# Fitting a minibinder to a putative acetyltransferase

Target, a putative acetyltransferase from Orbus: MVIRQALKSDHPDLLALWSRSVTVTHDFLTAQDIAHLYQGLQDQWLDAVQLWVLETSERIVGFIGFDDNKVEMLFIDDGYQGKGYGTQLIDFAKQRSGLLRLDVNEQNPQALAFYQQQGFTIEGYSETDFQGNPFPLLHLLYRQ

Starting binder, 64 residues in three helices: MTLEEIIDEAERMFREGRSEEEIEAWARRELYKNFGIPSYDGPDDPFALILRAIMAYGKKRARQ

The predicted pose of the binder on its target:
Amino acid sequence: MVIRQALKSDHPDLLALWSRSVTVTHDFLTAQDIAHLYQGLQDQWLDAVQLWVLETSERIVGFIGFDDNKVEMLFIDDGYQGKGYGTQLIDFAKQRSGLLRLDVNEQNPQALAFYQQQGFTIEGYSETDFQGNPFPLLHLLYRQ
Amino acid sequence: MTLEEIIDEAERMFREGRSEEEIEAWARRELYKNFGIPSYDGPDDPFALILRAIMAYGKKRARQ
């Protein structure tokens, strides 16, 4: 397993990996919506964040995206979940930076537990979303 | 509104000098309104890439 910085040549594979991850069991995404999202995404959009990939000898199995010290995204390919690869990418992020931030919806206790097990602590709490709706957001911090 | 139209509007808002916080909040509303995408769930949210791309690309285009 190798963690390396993403190349522009990786972008089609990263979009494909993301596309498999967008498969949602809820009715707010149709096949048409997914096709539209894919058409709207250009591989140059991935240049907007610092991307690192987790790679086997044969394929990319996950990637992590940063904006400075904030973890913006973390995706593991559908066939590779539950193998500790998310933890490997987070451990890499910790080694790159002694200070990491990320946000988790309060209504997502599984994600909260995962990051707390990785040494993140709750540093802040927004009682409402950006417009006053009741979608609380927990602000998590990792500090070495 | 399509994803491209959302990016075009974000670009316009960046050119107007609105804060990143304001533009991001607007973009989250538009994603919910147009695609039923809920509030941000965390880094493994399948739509985190979309929001990041809207913000970064709109900002980059506003600088051109």
């Amino acid at each position: 397993m190798v963690i390396r910085q993403a190349l522009k040549s990786d972008h089609p594979d990263l979009l494909a990996l993301w596309s498999r991850s967008v498969t949602v069991t809820h009715d707010f995404l149709t096949a048409q919506d997914i096709a539209h999202l894919y058409q709207g995404l250009q591989d140059q959009w991935l240049d907007a964040v610092q991307l690192w990939v987790l790679e086997t000898s044969e394929r990319i199995v996950g990637f992590i995206g940063f904006d400075d010290n904030k973890v913006e995204m973390l995706f593991i390919d559908d066939g590779y979940q539950g193998k500790g690869y998310g933890t490997q990418l987070i451990d890499f992020a910790k080694q790159r930076s002694g200070l990491l931030r990320l946000d988790v919806n309060e209504q997502n206790p599984q994600a909260l537990a995962f990051y707390q097990q990785q040494g993140f602590t709750i540093e802040g709490y927004s009682e409402t979303d950006f417009q006053g709706n009741p979608f609380p957001l927990l602000h998590l911090l990792y500090r070495q | 509104m399509t994803l491209e139209e959302i990016i075009d509007e974000a670009e316009r808002m960046f050119r107007e000098g609105r804060s990143e916080e304001e533009i991001e909040a607007w973009a989250r509303r538009e994603l919910y309104k147009n695609f039923g995408i809920p509030s941000y769930d965390g880094p493994d949210d399948p739509f985190a890439l979309i929001l990041r791309a809207i913000m970064a690309y709109g900002k980059k285009r506003a600088r051109q």

The target site includes a hydrophobic patch (Trp18, Leu37, Trp45, Met73, Phe75), acidic strand residues (Asp67, Glu72, Asp103) and a loop bearing Phe130 and Phe135. The binder meets it mainly through helix 3 and the preceding loop.

All structures and binding outcomes here are computed estimates, not measurements. Each trial mutates the parent sequence, meaning the best binder so far, and is compared with it.

## Helix 3 and the preceding loop

Problem 1. Say we introduce A53L and A56I into the binder. Is the prediction a gain, a loss or no real change in binding?

Solution. No real change, so the parent sequence stays. Binder Leu53 keeps alanine's contact with target Trp45 and adds Leu41, while position 56 still meets target Ala48. The extra hydrophobic bulk brings no evident benefit here.

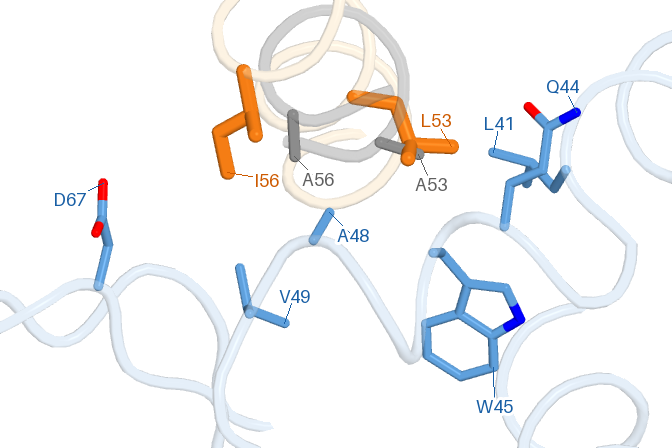
A53L and A56I near target Leu41, Trp45 and Ala48, with old side chains gray, new ones orange and target residues blue. Dashes in these pictures mark polar contacts in a single prediction; the text counts only contacts that most of the models share.

Problem 2. Are P38V, A48Y, A53L and A56I together predicted to help or harm binding?

Solution. They help greatly, and all are carried forward. Binder Ala48 only grazes target Glu72, whereas tyrosine lies against Glu72, Asp103 and Leu137 and hydrogen-bonds to Asp103. Binder Val38 stays peripheral, Leu53 meets target Leu41, and binder Ile56 adds target Asp67 and Glu72. A hydroxyl suits these acidic partners, making A48Y a plausible contributor, but no trial isolates it.

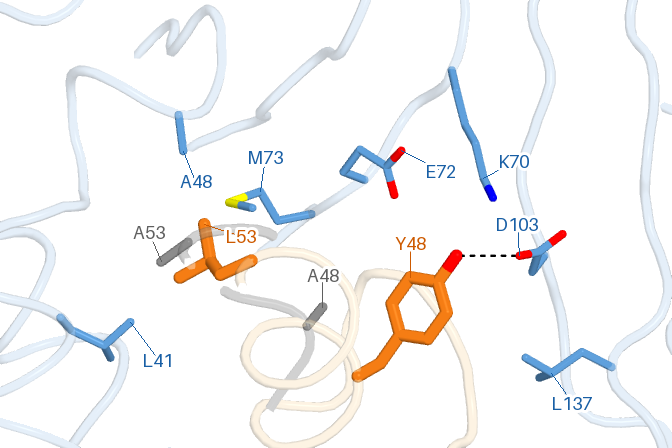
A48Y and A53L with target Leu41, Glu72, Asp103 and Leu137.

Problem 3. Does D41N reduce predicted binding?

Solution. No, it increases it, and the mutation joins the parent sequence. Either binder residue makes a backbone hydrogen bond with target Asn105, but asparagine also rests against target Asn108. Shedding a negative charge near an acidic surface may help too.

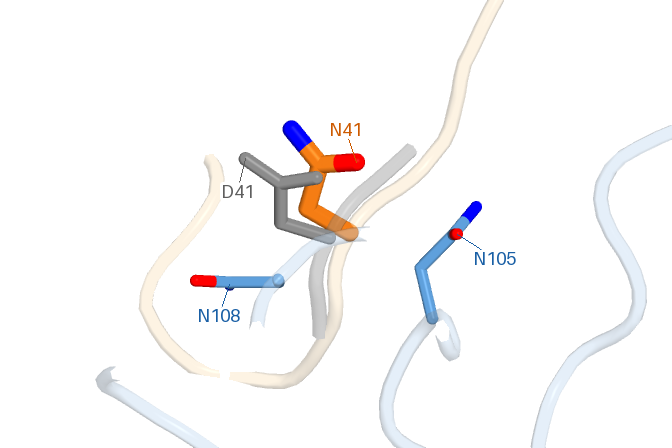
D41N beside target Asn105 and Asn108.

Problem 4. What is the expected binding outcome of P46R?

Solution. Likely much impaired, so it is dropped. Binder Pro46 nestles against target Trp18, Ser21, Val22 and Phe75, with a backbone hydrogen bond to Trp18. Arginine trades target Ser21 and Val22 for Ile34, and the bond moves to target Tyr38. A compact ring probably fits here better than a long, charged chain.

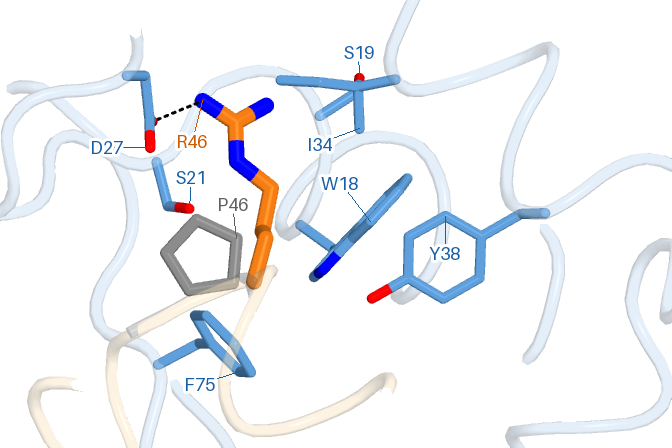
P46R among target Trp18, Ser21, Ile34, Tyr38 and Phe75.

## The flanking helices and the loop

Problem 5. A colleague expects the variant with E4D, E24Y, R29Q and P43K to bind more poorly. Does the prediction agree?

Solution. Yes, by a wide margin, and it is rejected. In the parent sequence, binder Glu4 and Glu24 contribute little contact, Arg29 meets target Phe130 and Gln131, and binder Pro43 pairs its backbone with target Leu74. The variant cannot be placed reliably, so its contacts are unknown.

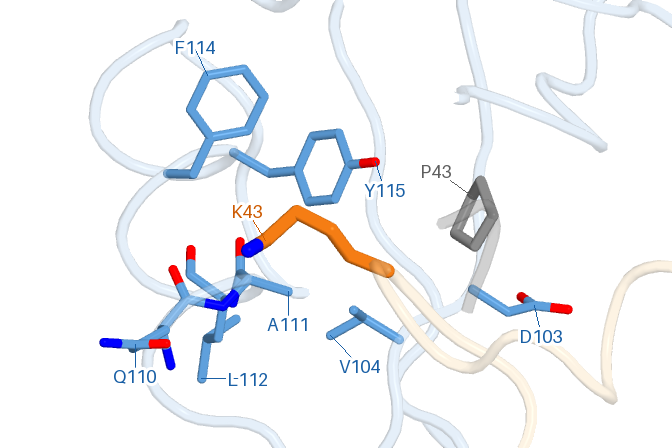
P43K, with the variant laid onto the earlier design's pose, near target Asp103, Ala111 and Tyr115.

Problem 6. Suppose we make I7L. Should we expect a gain, a loss or no real change in binding?

Solution. No real change, and binder Ile7 stays. Both isomers touch target Trp45, which appears to accept either hydrophobic shape.

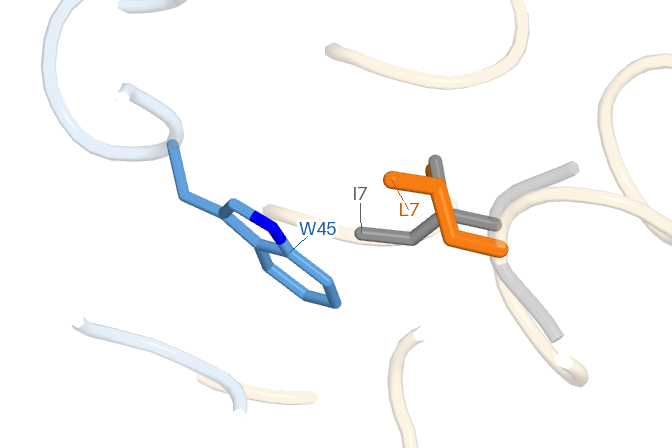
I7L beside target Trp45.

Problem 7. Put plainly, does E24K help or harm modelled binding?

Solution. It harms it badly and is discarded. Binder Glu24 has no consistent target partner, and the lysine variant has no dependable placement. The contacts do not explain why this charge reversal costs so much.

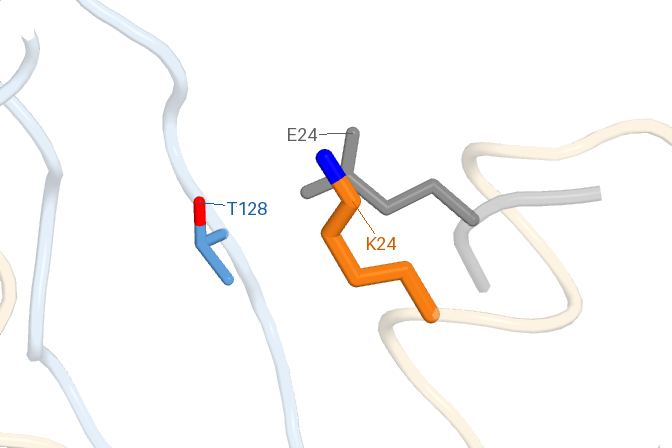
E24K with target Thr128.

Problem 8. Do L3D, A25L, P43Q and L53I together reduce predicted binding?

Solution. Yes, sharply, and none is kept. Beforehand, binder Leu3 and Leu53 touch target Trp45, binder Pro43 touches target Met73, and binder Ala25 is marginal. The variant's position is uncertain. Putting polar groups at hydrophobic contacts could be responsible, but the effects cannot be separated.

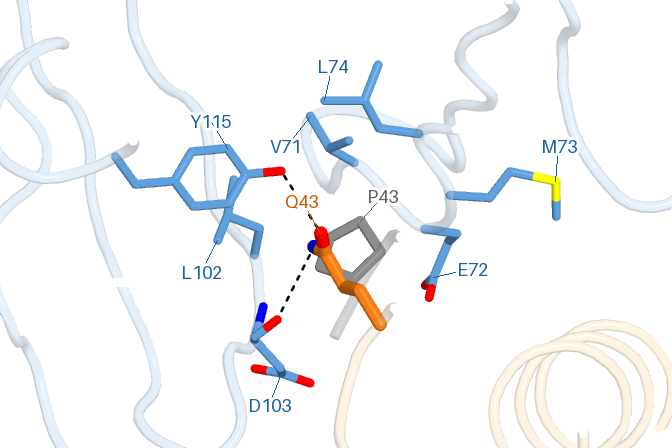
P43Q near target Val71, Met73, Leu74 and Tyr115.

## The face against the target's strands

Problem 9. How is binding expected to fare with R29N, D44S, L49E and K60Q?

Solution. Likely much impaired, so the parent sequence stands. No trustworthy complex emerges. Binder Leu49 normally sits against target Trp18, Met73 and Phe75, where burying a carboxylate should be costly. However, binder Arg29, Lys60 and the lightly engaged Asp44 change too, so that cause is only an inference.

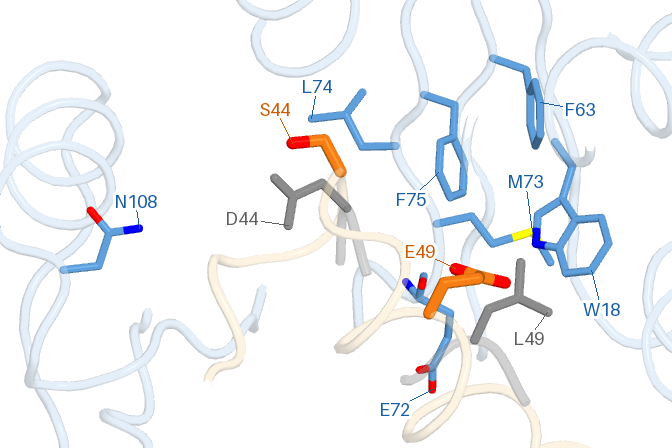
L49E and D44S with target Trp18, Met73, Phe75 and Asn108.

Problem 10. Is a colleague justified in expecting weaker binding from Y40H, Y48H, L53M and K60G?

Solution. Yes, it is predicted to be far weaker, and the set is dropped. Binder position 40 loses its backbone hydrogen bond to target Asn105, and position 60 its bond to target Ala48. Binder His48 bonds to target Glu72 instead of Asp103, while binder Met53 exchanges target Met73 for Leu41. These changes may add up.

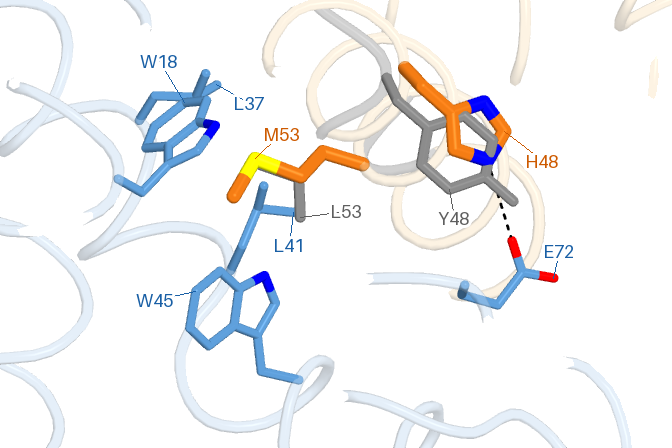
L53M and Y48H, with the old binder laid onto the new pose, near target Leu41, Trp45 and Glu72.

Problem 11. Say we engineer in P43M and L49I. Gain, loss or no real change in computed binding?

Solution. A large loss, so neither is kept. Binder Met43 reaches beyond proline's contacts to target Val71, Leu102 and Tyr115, while binder Ile49 loses leucine's contact with target Trp18. Either mutation could be responsible, and a wider reach evidently guarantees nothing.

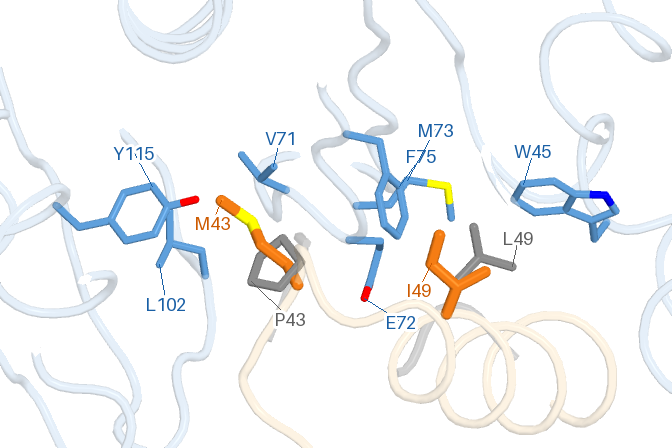
P43M and L49I among target Val71, Met73, Phe75, Leu102 and Tyr115.

Problem 12. Should L49A with I50L help or harm binding?

Solution. The pair is predicted to help and enters the parent sequence. Binder Ala49 retains leucine's partners, target Trp18, Met73 and Phe75. Position 50 keeps target Leu37 but releases Trp18, which binder Leu53 now reaches, and binder Tyr48 gains a hydrogen bond to target Glu72. The helix may settle more snugly, though neither mutation is tested alone.

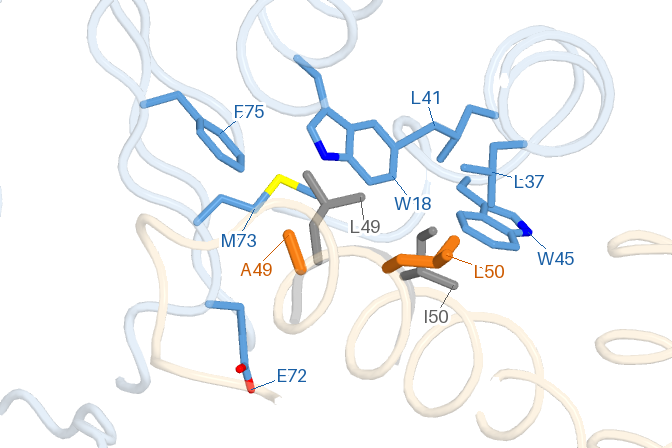
L49A and I50L with target Trp18, Leu37, Met73 and Phe75.

Problem 13. Do G42W and R61Q reduce modelled binding?

Solution. Yes, greatly, and both are rejected. Binder Gly42 only brushes target Asp103, whereas tryptophan reaches target Asn108, Gln110 and Ala111. Meanwhile, binder Asn41 and Tyr48 lose hydrogen bonds to target Asn105 and Glu72, respectively. Position 61 has no lasting contact either way, so distortion of the loop is a reasonable but unproven explanation.

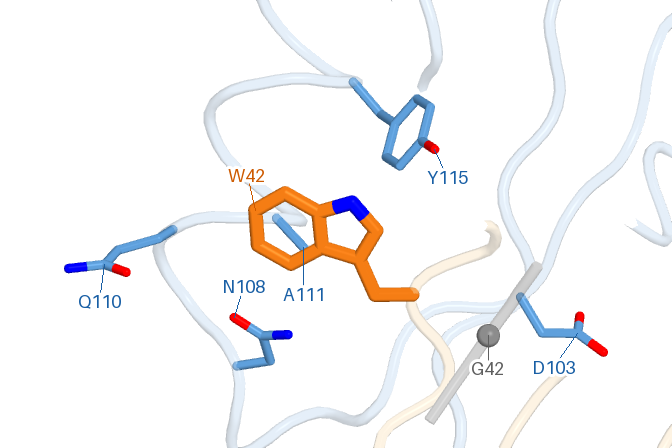
G42W near target Asp103, Asn108, Gln110 and Ala111.

## The rim and the center of the site

Problem 14. What binding outcome is expected from R28V and I54Q?

Solution. Likely much impaired, leaving the parent sequence unchanged. Binder position 28 moves from target Phe130 to Phe135, and position 54 acquires a contact with target Trp45. Binder Leu3, Phe35 and Asn41 all lose interactions, suggesting a broader shift that cannot be assigned to either mutation.

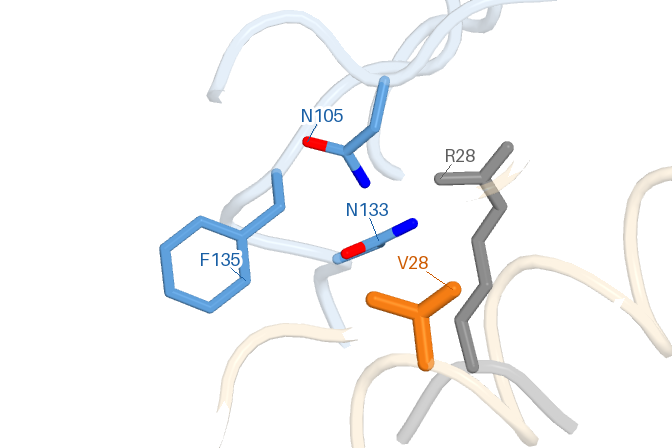
R28V, with the old binder laid onto the new pose, near target Asn105, Asn133 and Phe135.

Problem 15. A colleague thinks P43K alone weakens binding. Is that the prediction?

Solution. Yes, severely, so binder Pro43 stays. Proline lies along target Val71, Glu72 and Met73 and pairs its backbone with Leu74. Lysine hydrogen-bonds to target Tyr115 but loses that pairing, and brings a charge beside target Val71 and Leu102. Proline's rigidity probably aligns the loop, consistent with the poor showing of every variant that replaces it.

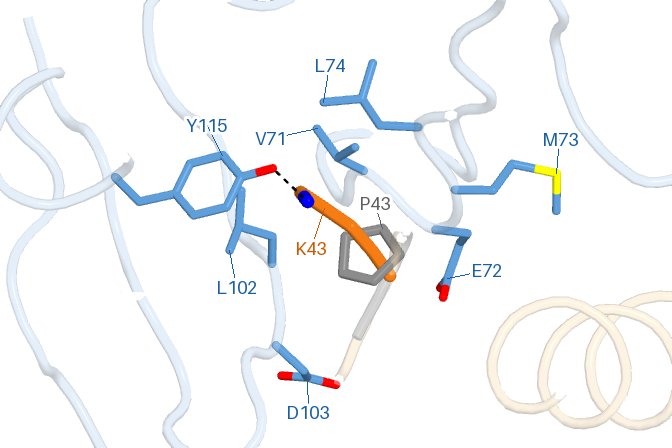
P43K among target Val71, Leu74, Leu102 and Tyr115.

Problem 16. Suppose we combine V38F, R52Y, L53G and R61Q. Gain, loss or no real change in predicted binding?

Solution. A large loss, and the set is discarded. Replacing binder Arg52 removes a salt bridge to target Glu72, and binder Gly53 gives up nearly all of leucine's contact with target Trp18, Trp45 and Met73. Binder Phe38 engages target Phe135 more fully, apparently without compensating, while position 61 remains uninvolved.

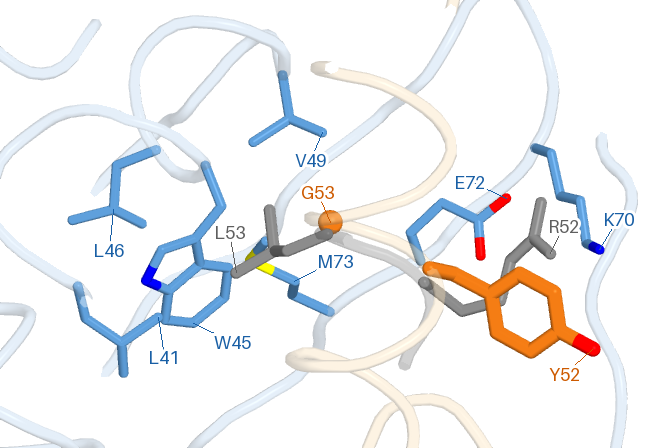
L53G and R52Y with target Trp45, Lys70, Glu72 and Met73.

Problem 17. Does R29S help or harm computed binding?

Solution. Neither, really, and binder Arg29 is retained. Both side chains touch target Phe130, so arginine's length and charge seem dispensable here.

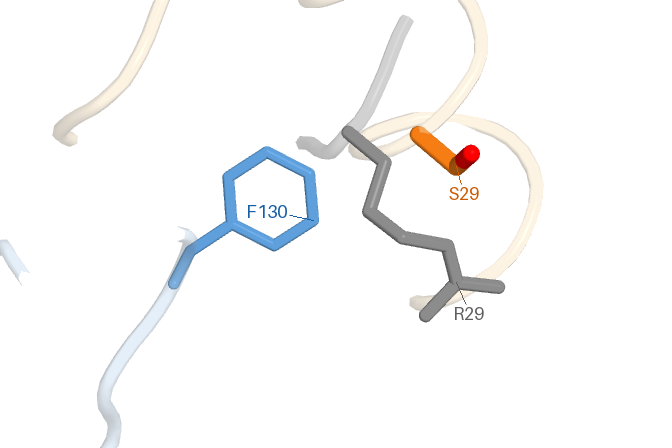
R29S beside target Phe130.

Problem 18. Is A49W expected to reduce binding?

Solution. Yes, it reduces it, so binder Ala49 stays. Tryptophan keeps target Met73 but leaves Trp18 and Phe75 for Trp45, Val49 and Glu72. Binder Leu53 also loses target Trp18 and Met73, suggesting that the large ring crowds its neighbor out.

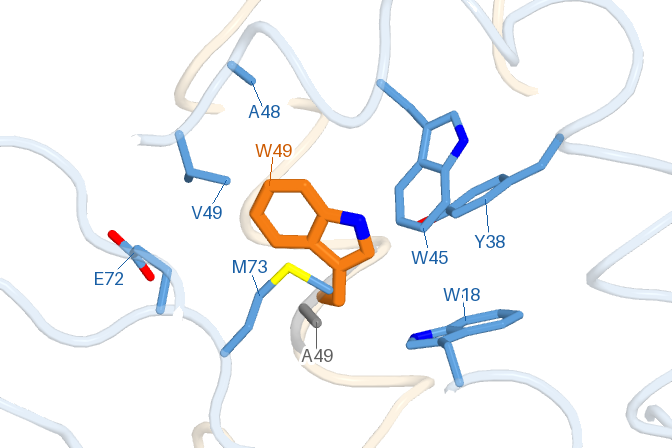
A49W among target Trp18, Trp45, Val49, Glu72 and Met73.

## The whole interface

The best design comes from trial 12 and carries P38V, D41N, A48Y, L49A, I50L, A53L and A56I. It is predicted to bind far better than the starting binder, with a confidently modelled interface.

Its sequence: MTLEEIIDEAERMFREGRSEEEIEAWARRELYKNFGIVSYNGPDDPFYALLRLIMIYGKKRARQ

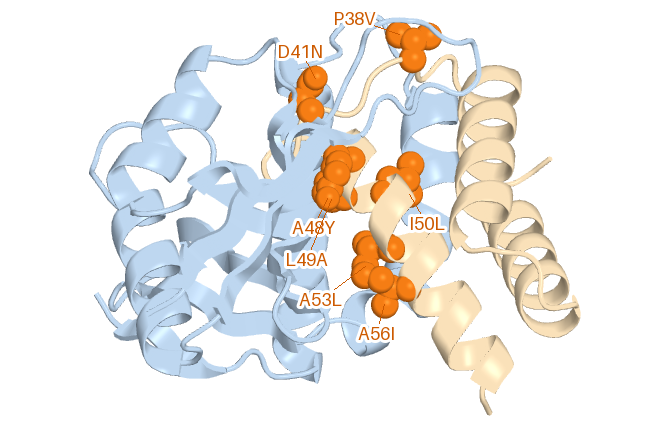
The final complex, with the target pale blue, the binder pale orange and side chains that differ from the start as orange spheres.

The predictions favor a binder loop that pairs its backbone with target Asn105 and Leu74, using neutral Asn41 and rigid Pro43. On binder helix 3, they favor compact Pro46, small Ala49 and hydrophobic Phe47, Leu50 and Leu53 against the nonpolar surface around target Trp18. Binder Tyr48, Arg52 and Lys60 supply a hydroxyl and positive charges for target Asp103, Glu72 and Asp67, although their support comes from combined mutations.

At the rim, binder position 7 tolerates leucine and position 29 serine. The predictions argue against long, charged replacements for binder Pro43 or Pro46, tryptophan at 49 and lysine at 24. Less directly, they discourage bulk at 42, charge at 49 and stripping the side chain from 53.